# Mutations at the interface of a nanobody and an archaeal FmdE-domain protein

The starting design is a 116-residue nanobody (VHH) that sits against a pair of helices and a strand of its target, a formylmethanofuran dehydrogenase subunit E (FmdE) domain-containing protein from Thermoproteota. All structures and binding outcomes described here are computed predictions, not measurements.

Target sequence: MSYLTFEDAVRFHGHIGPYLAIGYRAGTLARNVLKPRDIYDMYAEIHVPLKRPYTCIADGVQCSTSCTLGKLNIKLIDSNELSISFFCKSSNRKLVLRVKEFIIDEISRIGNLEKAAKYIMSLSPDELFDIANYLAST

Starting design: QVQLQESGGGLVQPGGSLRLSCAASGDVSNILIMGWYRQSPGKQRELVATITSKGSANHVYSVKGRFTISRENAKNAWYLQMNSLKPEDTGVYYCHANLRSGGESWGQGTQVTVSS

Predicted starting complex, target first:
Amino acid sequence: MSYLTFEDAVRFHGHIGPYLAIGYRAGTLARNVLKPRDIYDMYAEIHVPLKRPYTCIADGVQCSTSCTLGKLNIKLIDSNELSISFFCKSSNRKLVLRVKEFIIDEISRIGNLEKAAKYIMSLSPDELFDIANYLAST
Amino acid sequence: QVQLQESGGGLVQPGGSLRLSCAASGDVSNILIMGWYRQSPGKQRELVATITSKGSANHVYSVKGRFTISRENAKNAWYLQMNSLKPEDTGVYYCHANLRSGGESWGQGTQVTVSS
């Protein structure tokens, strides 16, 4: 199975940006940890304030996971935090990623969209997210 | 490459305890999420517990309150303390790591047998 690259995600989204990158990184981590069997095996819930630029996370997640509006396996949910939950049906496993608060401050401090996106792409997964590997019961 | 080696398995009576150890070597800075899986004869390998580099631990419902995953960064090791063991906990226990690079690593397995 071949997933879109970050360059593909930039073309899909229409420009480079740090929240696109955050979503892309979240989905990449979820793929590697949950190892979905196919493009229907995982769904994503994106908990963000329902306004730009936070909602751009969804575009990144779609590109890195193939969880898409058209397949109905991605959802945006209004929230005061920035977190992304992934559920894998075949393994009955859930992964919750919370964007660390200082990341938002660093994005603002950098200002430039391309530099901020490159900053996000340069981090290790645990520098970017608080990682919870939750297990769904039955 | 990351190499993982389990130890601490054995035979124990129901209600007893065991402590499994996993020692990591090689490119240990690449380890992102540490874990334990188990496999009973004729069944699929199943996740038992995970712990992150920051110490966030999760356990499957069937072992919650009885098993505790922990880590020791100085030794590049993580552990599974198994208390109140039941016959259904019998199986081969594998340590596991998700890697920052996107891959994974598995140990060879250690047998745990719970019988009267």

Numbering is sequential along each chain and follows no antibody scheme. In CDR1, Leu32 and Ile33 cover the target's Pro125, Asp126, Ile131 and Val33. CDR2 follows the target strand around Asn133, while CDR3 reaches the target's Val33, Lys35 and Asp126. From the framework, Tyr37, Leu47 and Val60 meet the target's Arg93 and Leu135. Each mutant is built on, and compared with, the best design so far, called the working design. Mutations always refer to the binder.

## 1. Thr50→Pro/Arg100→Val

Thr50 in CDR2 grazes target Asn133, and Arg100 in CDR3 forms a salt bridge with target Asp126. With both replaced, the binder may well bind far less avidly, and the model offers no reliable pose. Valine cannot pair with a carboxylate and proline may distort the CDR2 backbone, so either could be responsible.

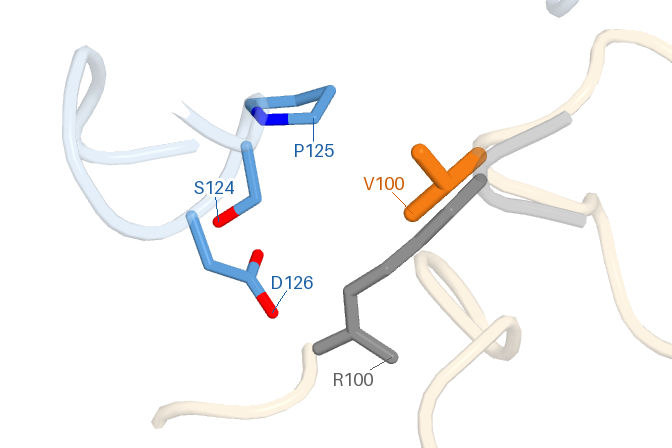
Arg100→Val beside target Ser124, Pro125 and Asp126, with the old side chain in gray, the new one in orange and target residues in blue. The close-ups each come from a single predicted structure, whose polar contacts are dashed; the discussion ignores those that don't recur across predictions.

## 2. Lys54→Ser/Asn98→Phe

Lys54 in CDR2 pairs with target Asp130 but lies near the like-charged target Lys100. Asn98 in CDR3 rests on target Val33. The change seems to hurt predicted binding severely. The complex is too uncertain to interpret, and the former contacts do not establish a cause.

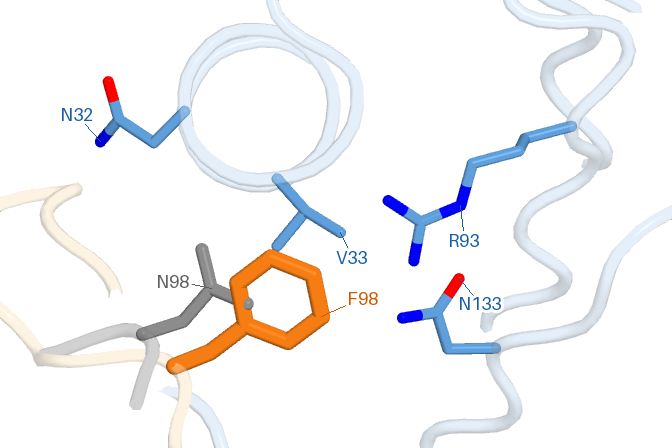
Asn98→Phe with target Asn32, Val33, Arg93 and Asn133.

## 3. Ile33→Thr/Gly102→Met

Ile33 packs against target Val33, while Gly102 in CDR3 only brushes target Asn32 and Lys35. This mutant likely ranks far below the working design in predicted binding, with no dependable placement. Threonine may weaken a hydrophobic contact, or methionine may crowd a loop that needs glycine's flexibility.

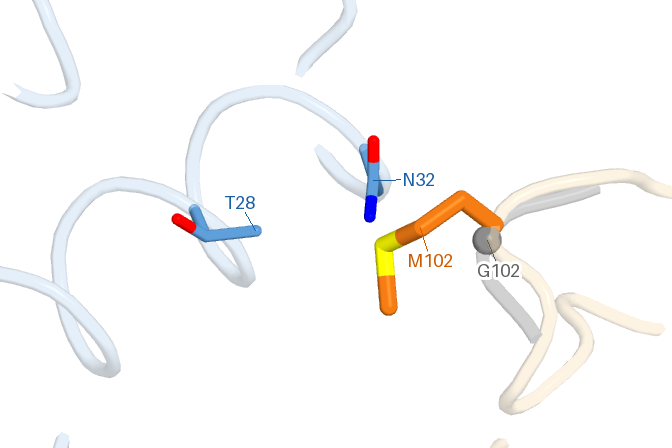
Gly102→Met, overlaid on the earlier pose, with target Thr28 and Asn32.

## 4. Thr50→Asn/Thr52→Trp/Asn98→Tyr

The two CDR2 threonines lightly touch the target strand, Thr50 at Asn133 and Thr52 at Ile131, and Asn98 contacts target Val33. The computed verdict on binding is strongly unfavorable, and the pose is unresolved. Tryptophan may be too bulky beside the strand, although three simultaneous mutations prevent any firm attribution.

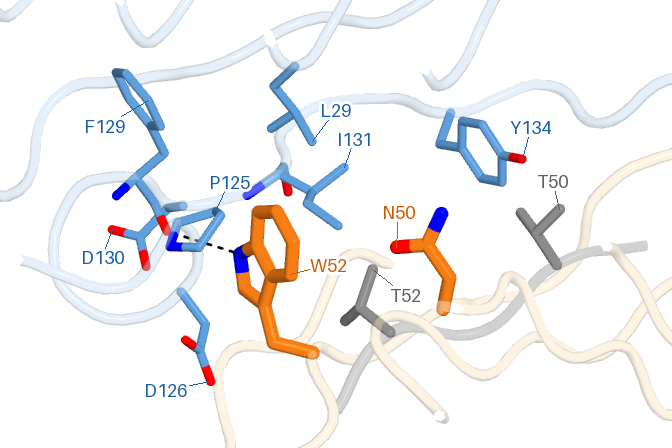
Thr52→Trp/Thr50→Asn near target Asp126, Asp130, Ile131 and Tyr134.

## 5. Arg100→Lys/Glu104→Asp

Arg100 bridges to target Asp126, and Glu104, also in CDR3, lies against target Lys35. The mutant is predicted to bind more strongly and becomes the working design. Lys100 retains the salt bridge and adds packing on target Pro125, while Asp104 forms a salt bridge with target Lys35. The binder's Ile33 also gains contact with target Ile131. Both charges are conserved, which suggests that the gain comes from how the side chains fit.

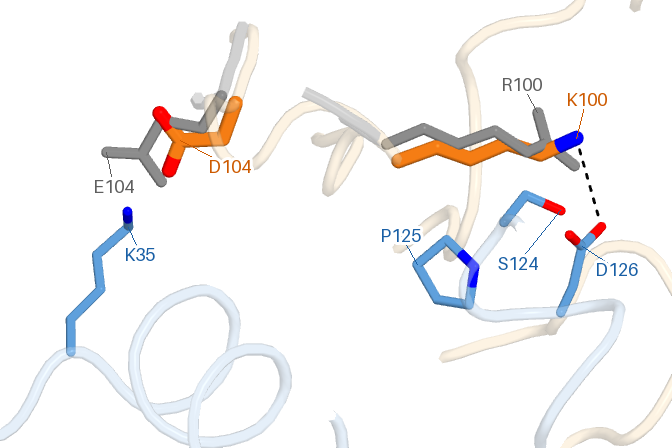
Arg100→Lys/Glu104→Asp with target Lys35, Pro125 and Asp126.

## 6. Leu32→Glu/Lys100→Tyr

Leu32 covers target Pro125, Asp126 and Ile131, and the binder's Lys100 shares the first two. Modelled binding may well be far weaker with these mutations, and no credible complex emerges. Together they remove a salt-bridge partner of target Asp126 and put a negative charge on a largely nonpolar patch beside it, both plausible costs.

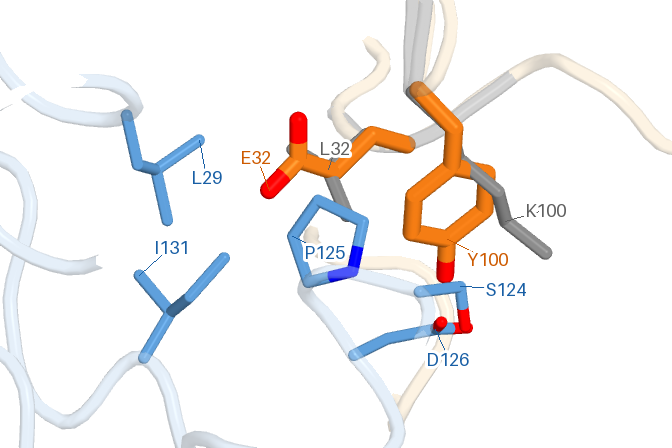
Leu32→Glu/Lys100→Tyr, overlaid on the earlier pose, with target Pro125, Asp126 and Ile131.

## 7. Asn58→Phe/Lys100→Arg

Asn58 in CDR2 lies on target Asn133 and Tyr134, and the binder's Lys100 pairs with target Asp126. The change appears very damaging to predicted binding and leaves the pose uncertain. Arginine was accommodated in the starting design, so suspicion falls mainly on phenylalanine, whose ring cannot hydrogen-bond to the target strand.

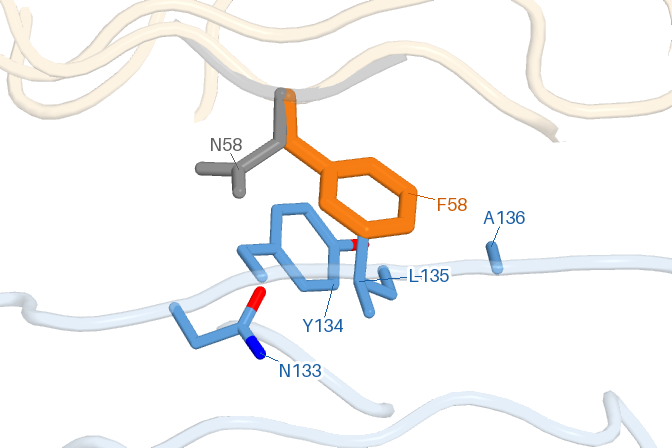
Asn58→Phe, overlaid on the earlier pose, with target Asn133, Tyr134 and Leu135.

## 8. Lys54→Arg/Gly102→Ser

Lys54 sits near the positive charge of target Lys100, and Gly102 makes marginal contact with target Asn32. As a predicted binder, the mutant likely falls far below the working design, with no trustworthy pose. Arginine preserves the possible repulsion and serine may restrict CDR3, but these slight contacts do not explain so large a loss.

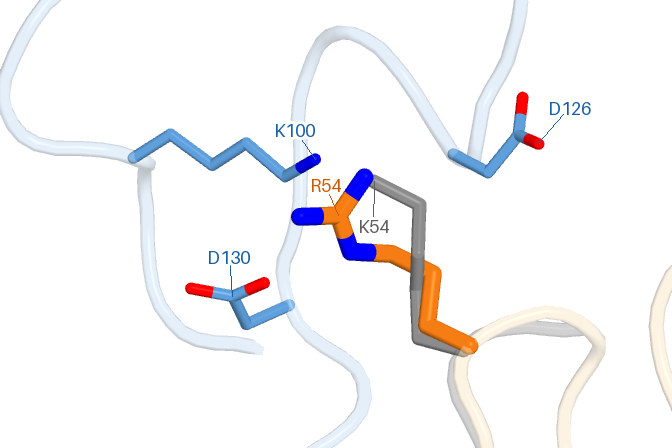
Lys54→Arg, overlaid on the earlier pose, with target Lys100, Asp126 and Asp130.

## 9. Ser29→Phe/Ser56→Asn/Asn58→Asp

Ser29 in CDR1 has no persistent target contact. In CDR2, Ser56 skims target Ile131 and Asn58 rests on target Asn133 and Tyr134. The predicted binding verdict is favorable, and all three mutations enter the working design.

Asn56 packs on target Ala132 and hydrogen-bonds to the backbone of target Asn133. Asp58 lies against target Tyr134 and Leu135, bonding to the latter's backbone. Phe29 makes no lasting contact. Elsewhere, binder Leu47 regains packing on target Leu135 and binder Lys100 packs on target Asp126, while Ile33 leaves target Ile131 and Tyr37 loses its hydrogen bond to target Arg93. Short polar side chains reading the strand's exposed backbone probably account for the gain, though neither is tested alone.

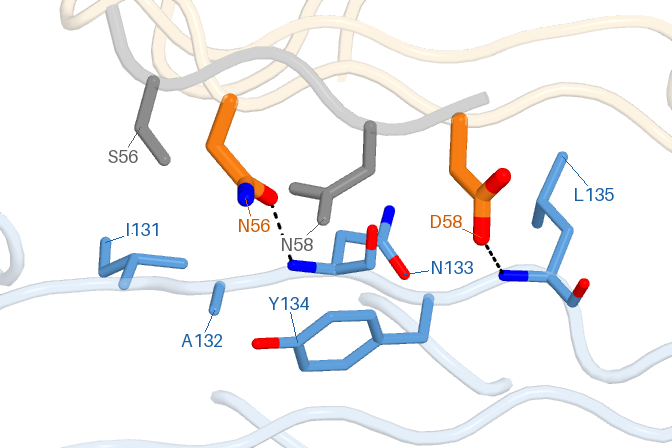
Asn58→Asp/Ser56→Asn along target Ile131 to Leu135.

## 10. Met34→Leu/Lys54→Gly

Met34 in CDR1 does not consistently touch the target, and Lys54 lies between attraction to target Asp130 and repulsion from target Lys100. This mutant is computed to bind more strongly and becomes the working design. Neither new residue holds a target contact, but the neighboring Ser53 recovers its hydrogen bond to target Asp126. Glycine may relieve the repulsion or let CDR2 settle, and Leu34 could contribute indirectly. Since serine at this position belonged to a much poorer mutant, charge removal is no guarantee of a gain.

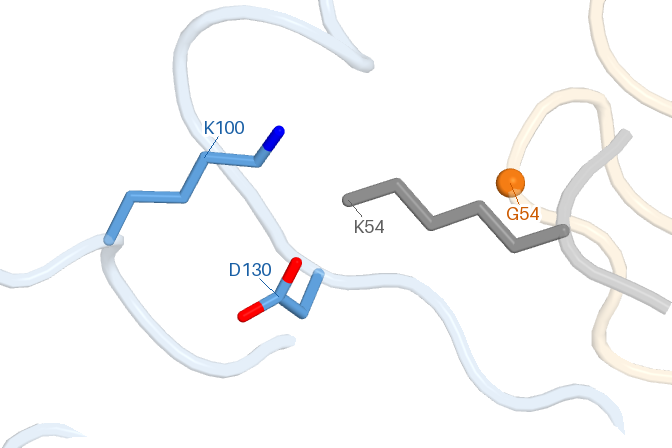
Lys54→Gly with target Lys100 and Asp130.

## 11. Asn98→Phe/Asp104→Glu

Asn98 touches target Val33, and Asp104 pairs with target Lys35. In the model, the mutant may well bind much as before, and it is not carried forward. Phe98 spreads over target Leu29, Asn32 and Val33, and Glu104 keeps the salt bridge, but binder Lys100 loses its packing on target Pro125. Gains and losses may cancel. Phe98 is tolerated here, so the result for mutant 2 probably involves Ser54 or the earlier background.

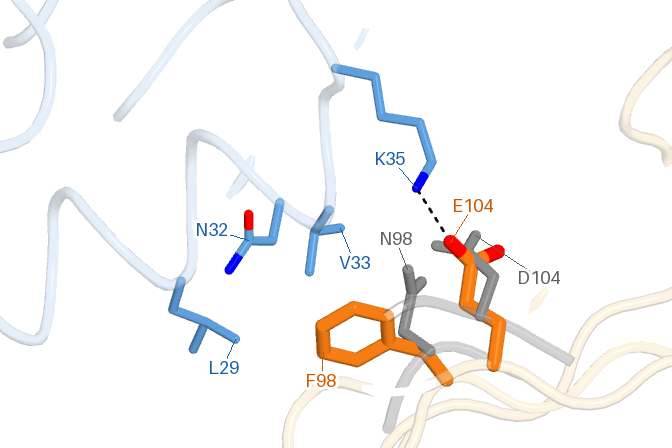
Asn98→Phe/Asp104→Glu with target Leu29, Asn32, Val33 and Lys35.

## 12. Ile33→Leu/Ser53→Arg

Ile33 packs on target Val33, and Ser53 hydrogen-bonds to target Asp126. The change seems to reduce predicted binding sharply. Leu33 still reaches target Val33, whereas Arg53 finds no stable partner despite being opposite in charge to the aspartate. Arginine is probably too long to replace serine's close-range bond, although leucine's different shape may also matter.

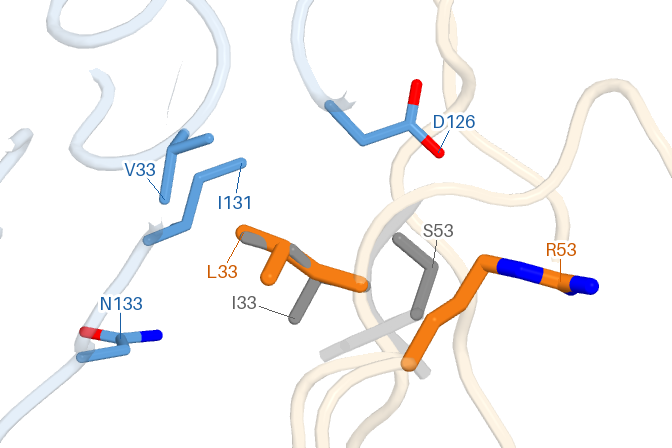
Ile33→Leu/Ser53→Arg with target Val33, Asp126, Ile131 and Asn133.

## 13. Thr52→Ala/Asn98→Trp

Thr52 now packs on target Ile131, and Asn98 remains on target Val33. The mutant likely ranks far beneath the working design in computed binding, and its placement is unreliable. Alanine may leave a gap at the strand, or tryptophan may exceed the space that accepted phenylalanine.

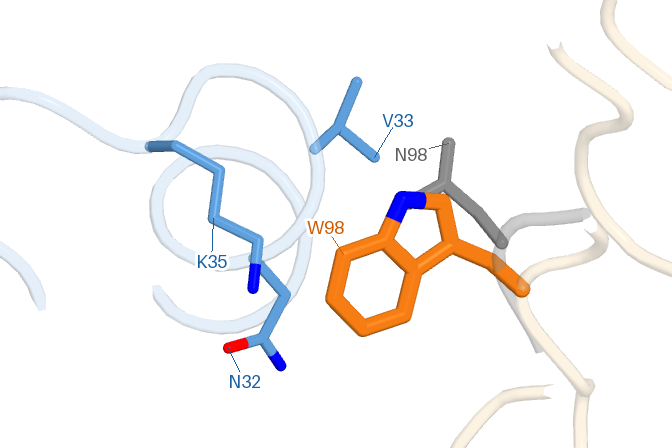
Asn98→Trp with target Asn32, Val33 and Lys35.

## 14. Leu32→Phe/Asp58→Phe

Leu32 nestles among target Leu29, Pro125, Asp126 and Ile131, while Asp58 bonds to the backbone of target Leu135. The modelled binding verdict is highly unfavorable, with no convincing pose. Phe58 cannot make that bond, and Phe32, though hydrophobic, may be too large for its site.

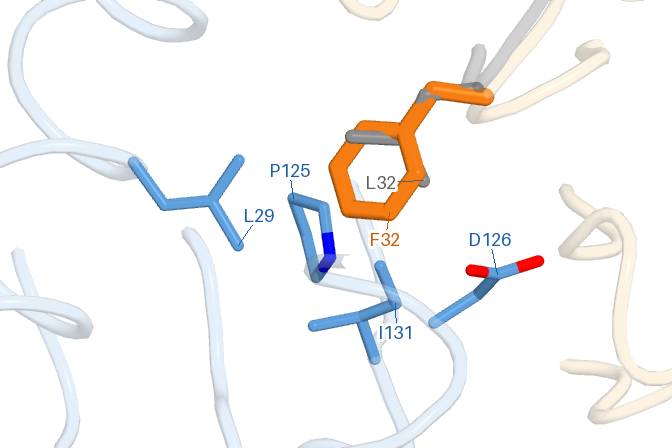
Leu32→Phe with target Leu29, Pro125, Asp126 and Ile131.

## 15. Ile33→Lys/Asp58→Glu

Ile33 provides nonpolar contact with target Val33, and Asp58 anchors CDR2 to the backbone of target Leu135. The mutant is expected to bind far less strongly than the working design and cannot be placed with confidence. Lysine may bury a charge against valine, while glutamate's extra methylene could misalign the backbone hydrogen bond.

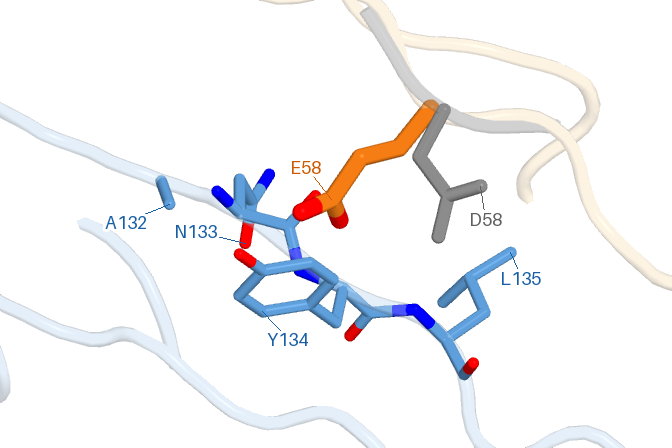
Asp58→Glu, overlaid on the earlier pose, with target Ala132 to Leu135.

## 16. Asn56→Ser/Lys100→Arg

Asn56 contacts target Ala132 and the backbone of target Asn133. The binder's Lys100 packs on target Pro125 and Asp126, forming a salt bridge with the latter. With both original residues restored, the binder may well bind less avidly, according to the model. Arg100 retains these contacts, but Ser56 only grazes target Ile131 to Asn133, and Thr50 loses a hydrogen bond to target Asn133. The loss therefore probably arises at the strand, where serine seems too short.

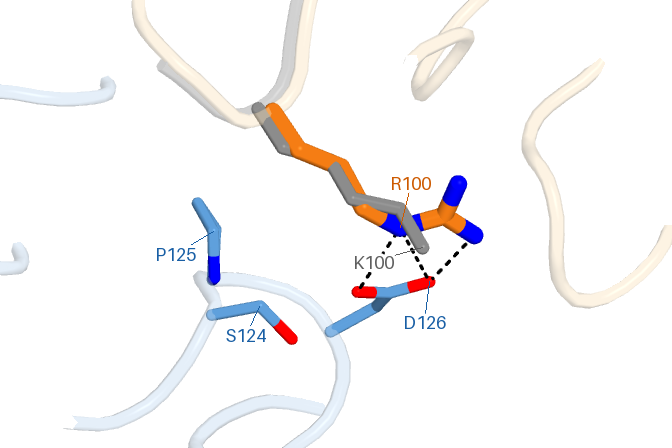
Lys100→Arg with target Ser124, Pro125 and Asp126.

## 17. Leu32→Phe/Asp58→Tyr

Leu32 occupies the patch formed by target Leu29, Pro125, Asp126 and Ile131, and Asp58 holds the backbone of target Leu135. The change seems to harm predicted binding greatly, again without a well-defined pose. Tyrosine's hydroxyl probably lies too far out to substitute for aspartate, but Phe32 is shared with mutant 14 and could account for both results.

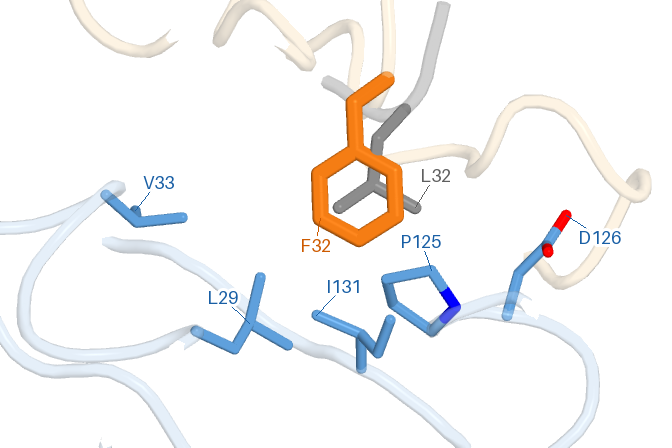
Leu32→Phe with target Leu29, Val33, Pro125, Asp126 and Ile131.

## The final design and what the target favors

The best design is mutant 10, which carries Ser29→Phe/Met34→Leu/Lys54→Gly/Ser56→Asn/Asn58→Asp/Arg100→Lys/Glu104→Asp. It is predicted to bind far better than the starting design, through a confidently modelled interface.

Final design: QVQLQESGGGLVQPGGSLRLSCAASGDVFNILILGWYRQSPGKQRELVATITSGGNADHVYSVKGRFTISRENAKNAWYLQMNSLKPEDTGVYYCHANLKSGGDSWGQGTQVTVSS

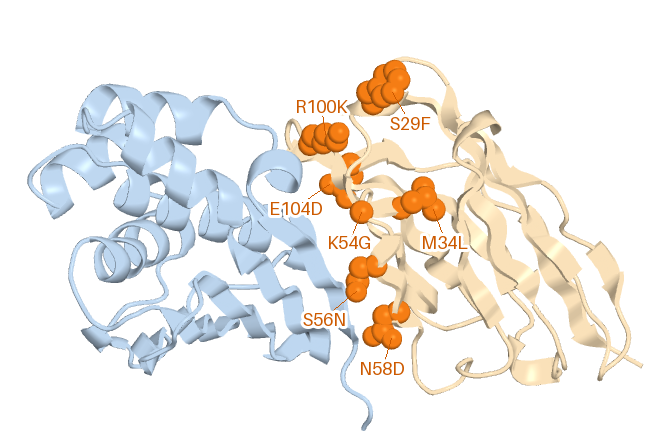
The whole final complex, with the target in pale blue, the binder in pale orange and side chains that differ from the start as orange spheres.

Every mutant combines mutations, so preferences at single positions remain inferences. Along the target strand from Ile131 to Leu135, the predictions favor compact polar side chains: Asn56 and Asp58 for backbone hydrogen bonds, with Thr50 and Thr52 alongside. They favor aliphatic residues on the nonpolar patches, with Leu32 over target Leu29, Pro125 and Ile131, Ile33 on target Val33, and the unvaried Leu47 and Val60 on target Leu135.

Target Asp126 is best served by the small hydroxyl of binder Ser53 and a positive charge at binder position 100, lysine in the best design. Target Lys35 pairs with either acidic residue at position 104. Position 98 accepts asparagine or, in the improved background, phenylalanine, and the best design has glycine at 54 and 102.

The predictions argue against charges at binder positions 32 and 33, aromatic rings at 32, 52 and 58, long side chains at 53 and 58, and loss of the positive charge at 100.